The target is a cyclase from Bacteroidota, possibly a single domain of it: MNVIVKVSMANYDKWKEAFDNHTERATICDESKTTVGKVTDTSCIVMLYDVDMQGMQELMGSEFMINLSKEMQIINEEMHSFSPLQP

The starting binder is a nanobody, numbered sequentially along its chain: QLQLVESGGGLVQPGGSLRLSCEASGFTSDVSFSYWYRQAPGKQRELVAFISFRGRPAYADSVKGRFTISRDNAKNTVYLQMNSLRPEDTAIYYCAKWYFTENEFSVYWGKGTPVTVSS

The predicted pose of the binder on its target:
């Protein structure tokens, strides 16, 4: 499943550094396609491809992700799935 | 129609207690994460409490030991018991539900319930 998330956080640069250093994400999606688009200093769009939804559930519910969300004030404002683009 | 409705907010004196409810309707699966957030005037929305689909809770440091999140699956309802309330707990409280299936990746937000802690 391909997913898109609108994310808010206290500071984009700090969030992006933590996001880039989170290597466990590669176990649940195709990191070669992972795309981040900065929207403001406190918001961005994230696209993840070929996501293992069970793995995503476990990752998003982990103590690491919960603690990170508290530290950086991360809020997933919108979450959607989308179909693959044309071949 | 997937909907979340918060209730139980109001005006309370410092040291008092309130119980917030978040009733979910239209959801067909228990595989979801439930959150309470709050937003005070002029501030960013912040996480208050979380409960996983397995029932494990987590809390912001500012509310640990005072707030308890719980779930009643028979009523499709998540609760936030707020004890020893302080003026700094004054905010609009929002519930959110992350709904993850093989076919869905969604977050649903309630409209919020205001809580005021003042003498």
């Amino acid at each position: 499943m391909n997913v898109i998330v609108k994310v808010s956080m206290a500071n984009y640069d700090k969030w992006k550094e933590a996001f880039d250093n989170h290597t466990e994400r590669a176990t649940i999606c195709d990191e070669s396609k992972t795309t981040v688009g900065k929207v403001t200093d406190t918001s961005c769009i994230v696209m993840l491809y070929d996501v293992d939804m069970q793995g995503m559930q476990e990752l998003m519910g982990s103590e690491f992700m919960i603690n990170l969300s508290k530290e950086m004030q991360i809020i997933n404002e919108e979450m959607h799935s989308f179909s693959p683009l044309q071949p | 129609q997937l909907q979340l409705v918060e209730s139980g907010g109001g005006l309370v004196q410092p040291g008092g207690s309130l119980r917030l409810s978040c009733e979910a309707s239209g959801f067909t699966s228990d595989v979801s994460f439930s959150y309470w957030y709050r937003q005070a005037p002029g501030k960013q929305r912040e996480l208050v409490a979380f409960i996983s689909f397995r029932g494990r809770p987590a809390y912001a440091d500012s509310v640990k030991g005072r707030f308890t999140i719980s779930r009643d699956n028979a009523k499709n309802t998540v609760y936030l018991q707020m004890n020893s309330l302080r003026p700094e707990d004054t905010a609009i409280y929002y519930c959110a539900k992350w709904y993850f299936t093989e076919n869905e990746f969604s977050v649903y937000w309630g409209k919020g319930t205001p809580v005021t802690v003042s003498s």

All structures and binding outcomes described here are computed rather than measured.

## Step 1: T101L

Relative to the starting design, which is the first parent sequence, T101L is predicted to strongly disfavor complex formation. Binder T101 in CDR3 only grazes target M1 and M53, yet the leucine variant cannot be placed reliably on the target. Such marginal contacts do not explain the loss. The mutation is discarded.

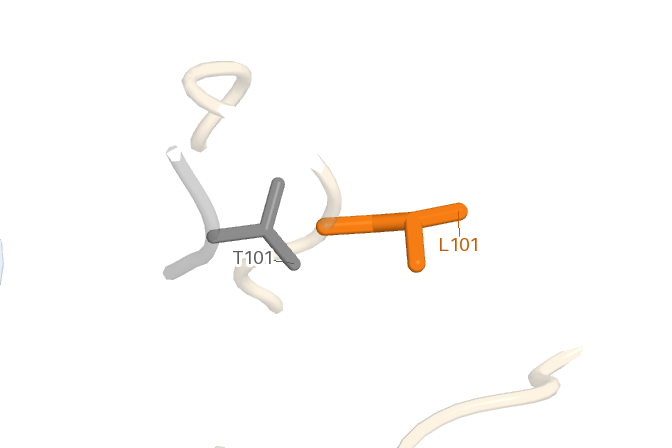
T101L is overlaid on the parent pose, old side chain gray and new orange, with no target residue (otherwise blue) near enough to draw. Only one of the repeated predictions is pictured each time, with dashes for its possible hydrogen bonds; the text goes by what most predictions agree on, which may be fewer bonds.

## Step 2: V31P/F105V

Under V31P/F105V, predicted binding is better. In CDR1, proline gives up the contact of V31 with target Q57. In CDR3, valine keeps target M79 and H80 and adds S81, but loses V3, V5, M53 and a backbone hydrogen bond to H80. The salt bridge from binder R45 to target E77 also disappears.

Binder F100 now reaches target V3, M53 and M56, suggesting that the smaller valine makes room for its ring, although neither mutation can be credited alone. The pair is carried forward.

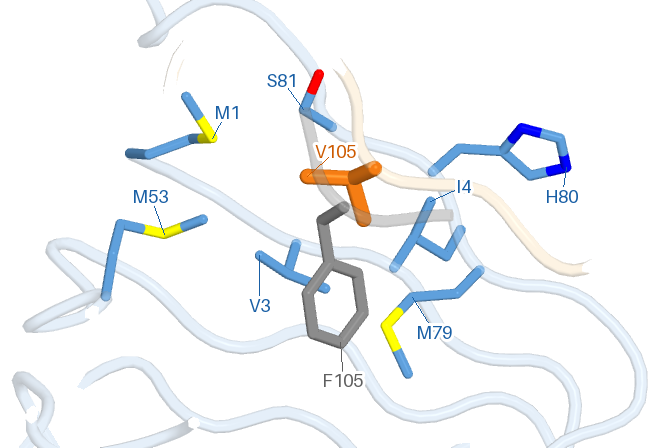
F105V is shown with target V3, M53, M79, H80 and S81.

## Step 3: F100S/V105R

Owing to F100S/V105R, the modelled complex weakens greatly. In the parent, binder F100 lies against target V3, V51, M53, M56, Q57 and M79, while V105 meets M79 through S81. The variant has no dependable pose. Removing a ring and adding a charge probably both suit this largely nonpolar surface poorly. The parent sequence is retained.

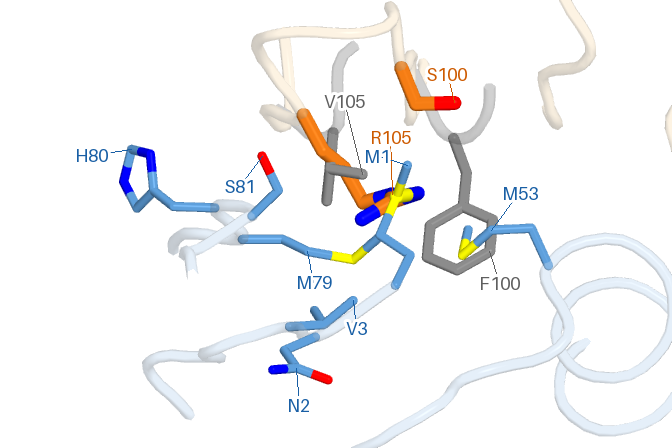
F100S/V105R is shown with target V3, M53, M79 and H80.

## Step 4: V105Q

With V105Q, the binder is expected to grip the target far worse. Valine rests on target M79, H80 and S81, whereas glutamine leaves the binding geometry uncertain. Because this mutation stands alone, it suggests that a flexible polar amide is a poor substitute for a hydrophobic group at position 105. It is not kept.

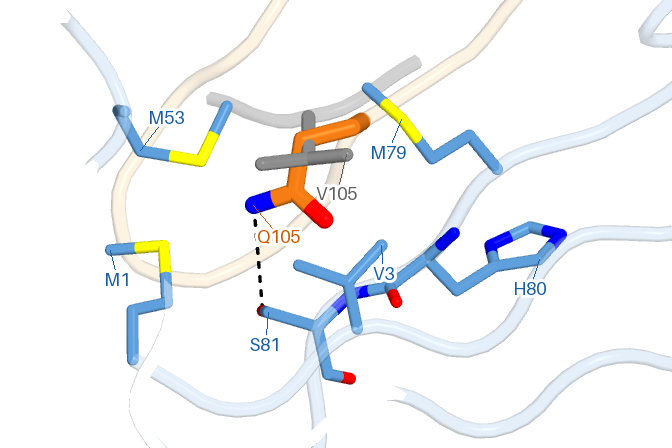
V105Q is shown beside target M79, H80 and S81.

## Step 5: F100Y/V107I

With F100Y/V107I, the binder is predicted to hold the target less firmly. Tyrosine retains only target M53 from the patch that F100 covers, and I107, also in CDR3, keeps M79 but exchanges E77 and E78 for N76. The pose shifts, separating binder Y37 from target I75 and breaking the salt bridge between binder R54 and target E58. Added bulk at either site may be responsible. Both mutations are dropped.

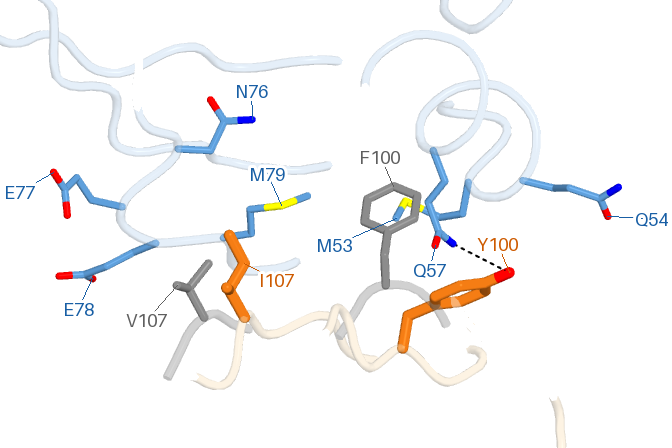
F100Y/V107I is shown with target M53, Q57 and N76 through M79.

## Step 6: W98K/F100D

The computed effect of W98K/F100D on binding is strongly negative. Binder W98 in CDR3 covers target M60 and M79, adjoining the patch beneath F100. Once both rings give way to charged groups, no credible arrangement emerges, plausibly because methionines cannot compensate a charge for the water it sheds. The parent sequence stands.

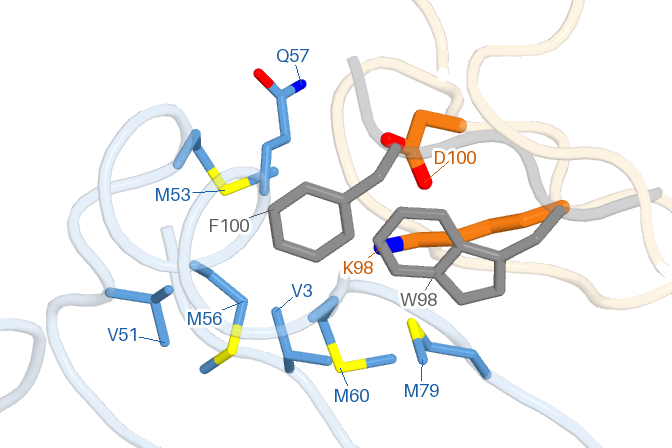
W98K/F100D is overlaid on the parent pose near target M53, M56, M60 and M79.

## Step 7: F50N/F100L

Relative to the parent sequence, F50N/F100L seems to leave predicted complex formation unaffected. In CDR2, N50 only brushes target I66, against which F50 rests, and L100 keeps only target M53. However, binder W98 gains target M56 and Q57, and binder R45 recovers its salt bridge to E77. These gains may offset the losses, with leucine preserving the nonpolar character of position 100. The pair is not adopted.

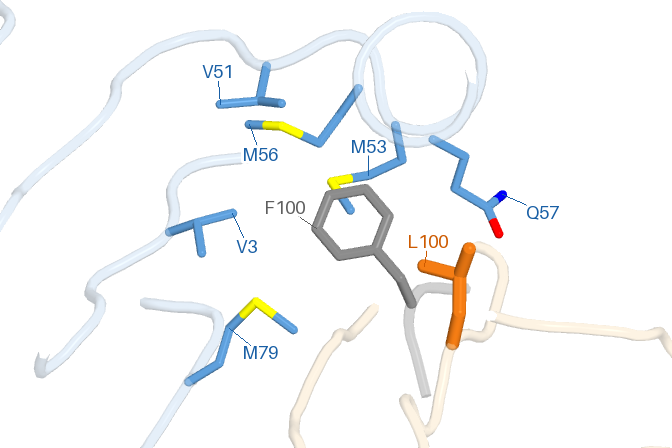
F100L is shown with target V3, V51, M53, M56, Q57 and M79.

## Step 8: W98Y

Under W98Y, modelled binding improves. Tyrosine preserves the contacts with target M60 and M79 and also meets N76, to which it forms a hydrogen bond. Elsewhere, binder S32 gains a hydrogen bond to target Q57, and V105 reaches target V3. A ring with a polar tip appears well matched to this boundary between methionines and an amide. The variant becomes the parent sequence.

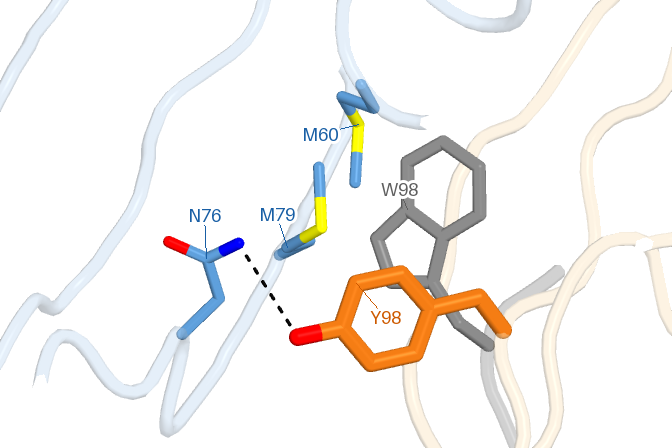
W98Y is shown with target M60, N76 and M79.

## Step 9: R56S

After R56S, the predicted complex is about as stable as before. Binder R56 in CDR2 merely skims target G61, and serine makes no persistent contact. Binder V105 gains a backbone hydrogen bond to target S81, while F100 loses M53. The arginine apparently contributes little, and the parent sequence is unchanged.

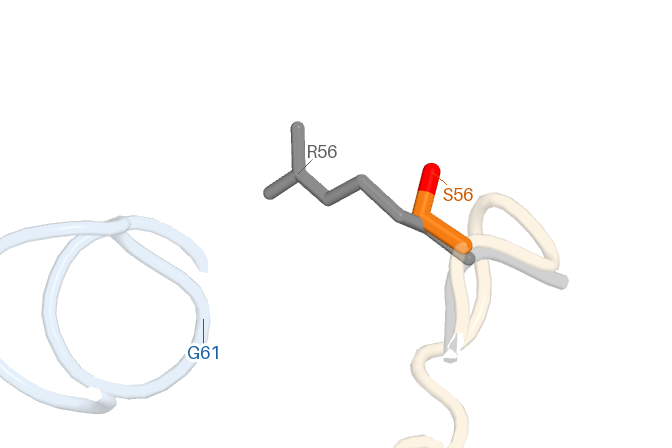
R56S is shown near target G61.

## Step 10: F50Y

With F50Y, the binder is predicted to grip the target worse. Both rings lie against target I66, so the contacts do not account for the difference. The added hydroxyl may fit poorly, but polarity alone is a doubtful explanation, since asparagine is tolerated here alongside F100L. Phenylalanine is retained.

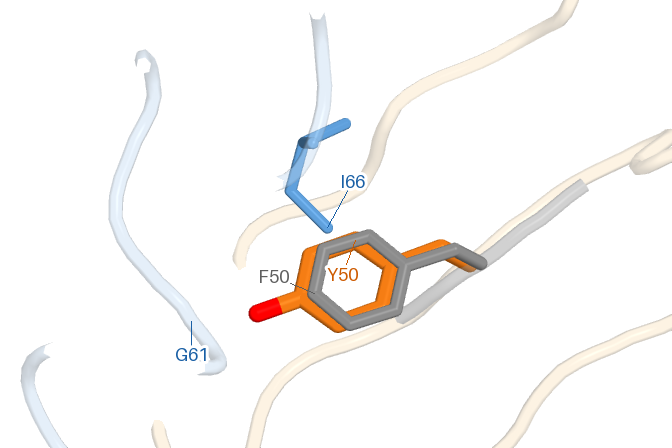
F50Y is shown against target I66.

## Step 11: R56T

With R56T, the binder is expected to hold the target about as firmly. Threonine loses the glancing contact with target G61 and establishes no lasting replacement. As with serine, this suggests that position 56 needs neither length nor positive charge. The mutation is not carried forward.

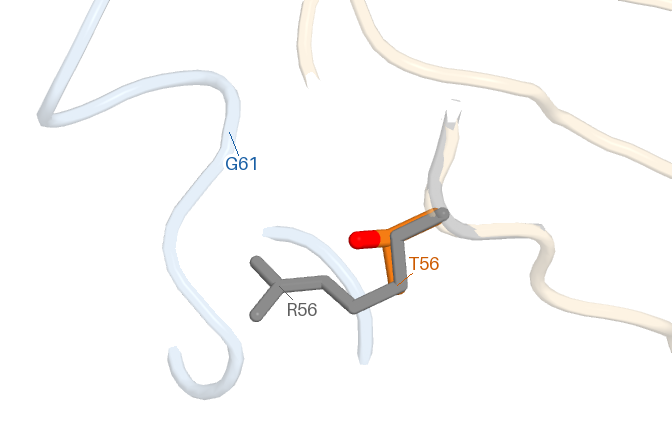
R56T is shown near target G61.

## Step 12: F53H/N103V

The predicted effect of F53H/N103V on binding is neutral. In CDR2, histidine forfeits the contact of F53 with target Q57. In CDR3, N103 lightly touches target M1 and S81, and valine only M1. Both positions appear peripheral, and the parent sequence stays.

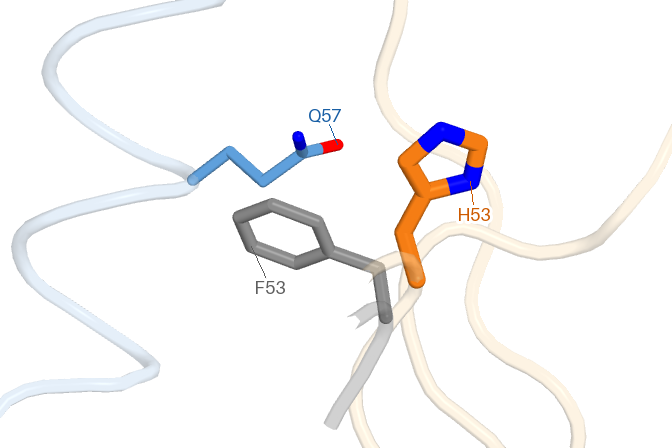
F53H is shown beside target Q57.

## Step 13: S32E

Relative to the parent sequence, S32E is computed to disfavor complex formation. Binder S32 in CDR1 hydrogen-bonds to target Q57, whereas glutamate finds no stable partner. The accompanying changes at binder V105 and F100 match those of the neutral R56S, which points to the lost hydrogen bond or the longer, charged side chain as the likely cause. Serine is kept.

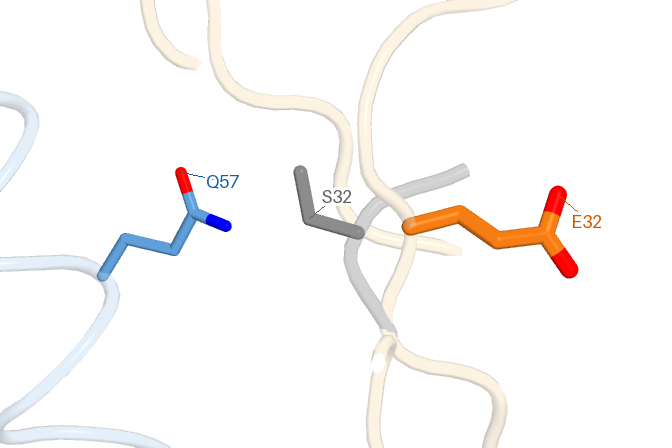
S32E is shown beside target Q57.

## Step 14: R56K/A58D

Under R56K/A58D, predicted binding is better. In CDR2, D58 maintains the contact of alanine with target I66 and adds a salt bridge to K70, while K56 loses the faint contact with G61. Binder E104 and V105 gain interactions with target S81, and W109 hydrogen-bonds to the backbone of target N76, although F100 loses M53.

Charge pairing with K70 is a plausible explanation, given that other substitutions at position 56 are neutral, but A58D is not tested alone. Both mutations enter the parent sequence.

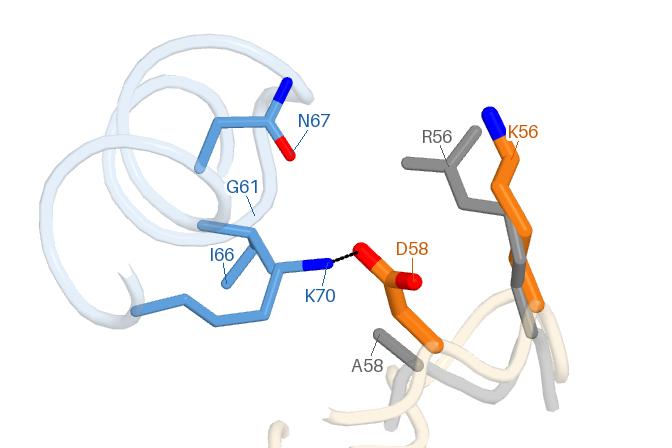
R56K/A58D is shown with target G61, I66, N67 and K70.

## Step 15: F100Q/T101M

Owing to F100Q/T101M, the modelled complex weakens. Binder F100 lies along target M56, Q57 and M60; glutamine instead contacts M53 and hydrogen-bonds to its backbone. M101 loses the slight contact of threonine with M53, and the hydrogen bonds from binder S32 to target Q57 and from Y98 to N76 disappear. The new polar contact probably cannot repay these losses, though the mutations' effects are not separable. Neither is kept.

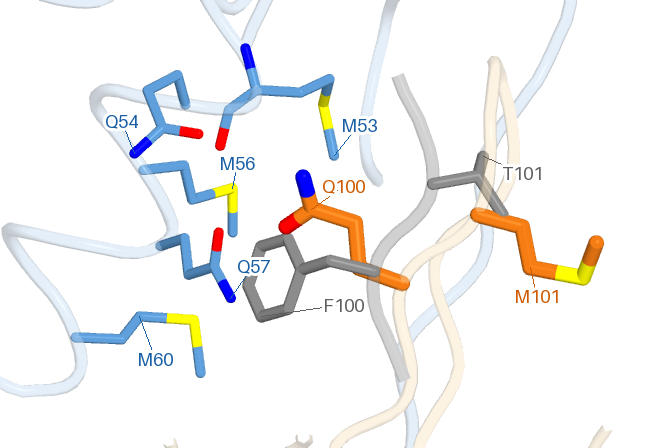
F100Q/T101M is shown with target M53, M56, Q57 and M60.

## Step 16: N103E/S106G

With N103E/S106G, the binder's predicted grip is worse. Both CDR3 sites make only marginal contact: position 103 keeps target M1 but leaves M53 and S81, and position 106 stays near M79. Despite gains at binder Y98, F100 and V105, the interactions that E104, V105 and W109 acquire in step 14 are lost. Glycine may loosen the loop, although the added charge could also contribute. The pair is discarded.

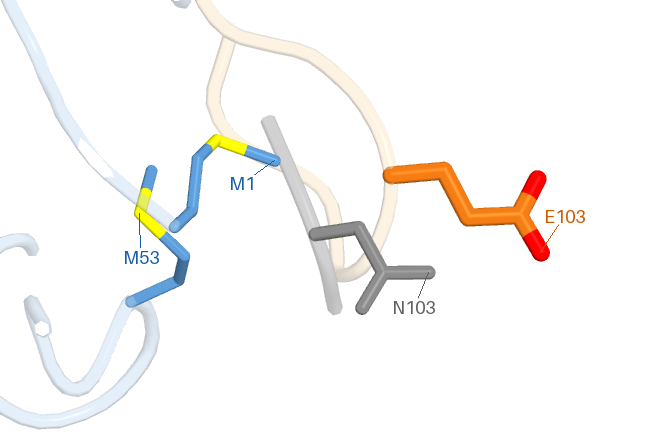
N103E is shown near target M1 and M53.

## What the predictions favor

The best design is that of step 14, which carries V31P/R56K/A58D/W98Y/F105V and is predicted to bind far better than the starting nanobody: QLQLVESGGGLVQPGGSLRLSCEASGFTSDPSFSYWYRQAPGKQRELVAFISFRGKPDYADSVKGRFTISRDNAKNTVYLQMNSLRPEDTAIYYCAKYYFTENEVSVYWGKGTPVTVSS

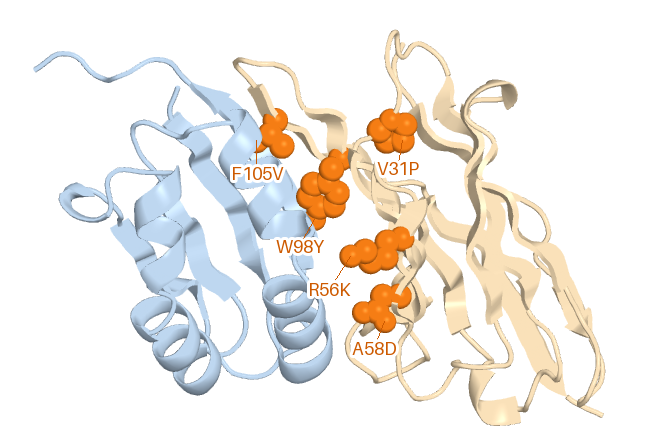
The final complex is shown with the target pale blue, the binder pale orange and side chains differing from the start as orange spheres.

The predictions favor a binder whose CDR3 covers the methionine-rich target surface with uncharged, largely hydrophobic side chains. Tyrosine suits position 98, where it also hydrogen-bonds to target N76. Phenylalanine suits position 100, with leucine tolerated alongside F50N, and valine suits 105.

Around this core, the favored binder has a small hydrogen-bonding serine at 32 for target Q57, phenylalanine at 50 against I66, and an acidic residue at 58 facing K70. Binder Y37 and W109 against target I75, and the salt bridges from binder R45 and R54 to E77 and E58, also belong to the modelled interface but are untested by mutation.

Position 56 is permissive. The predictions argue against polar or charged replacements at 100 and 105, lysine at 98, glutamate at 32, tyrosine at 50, leucine at 101 and N103E/S106G, with the caution that several of these are seen only in paired mutations.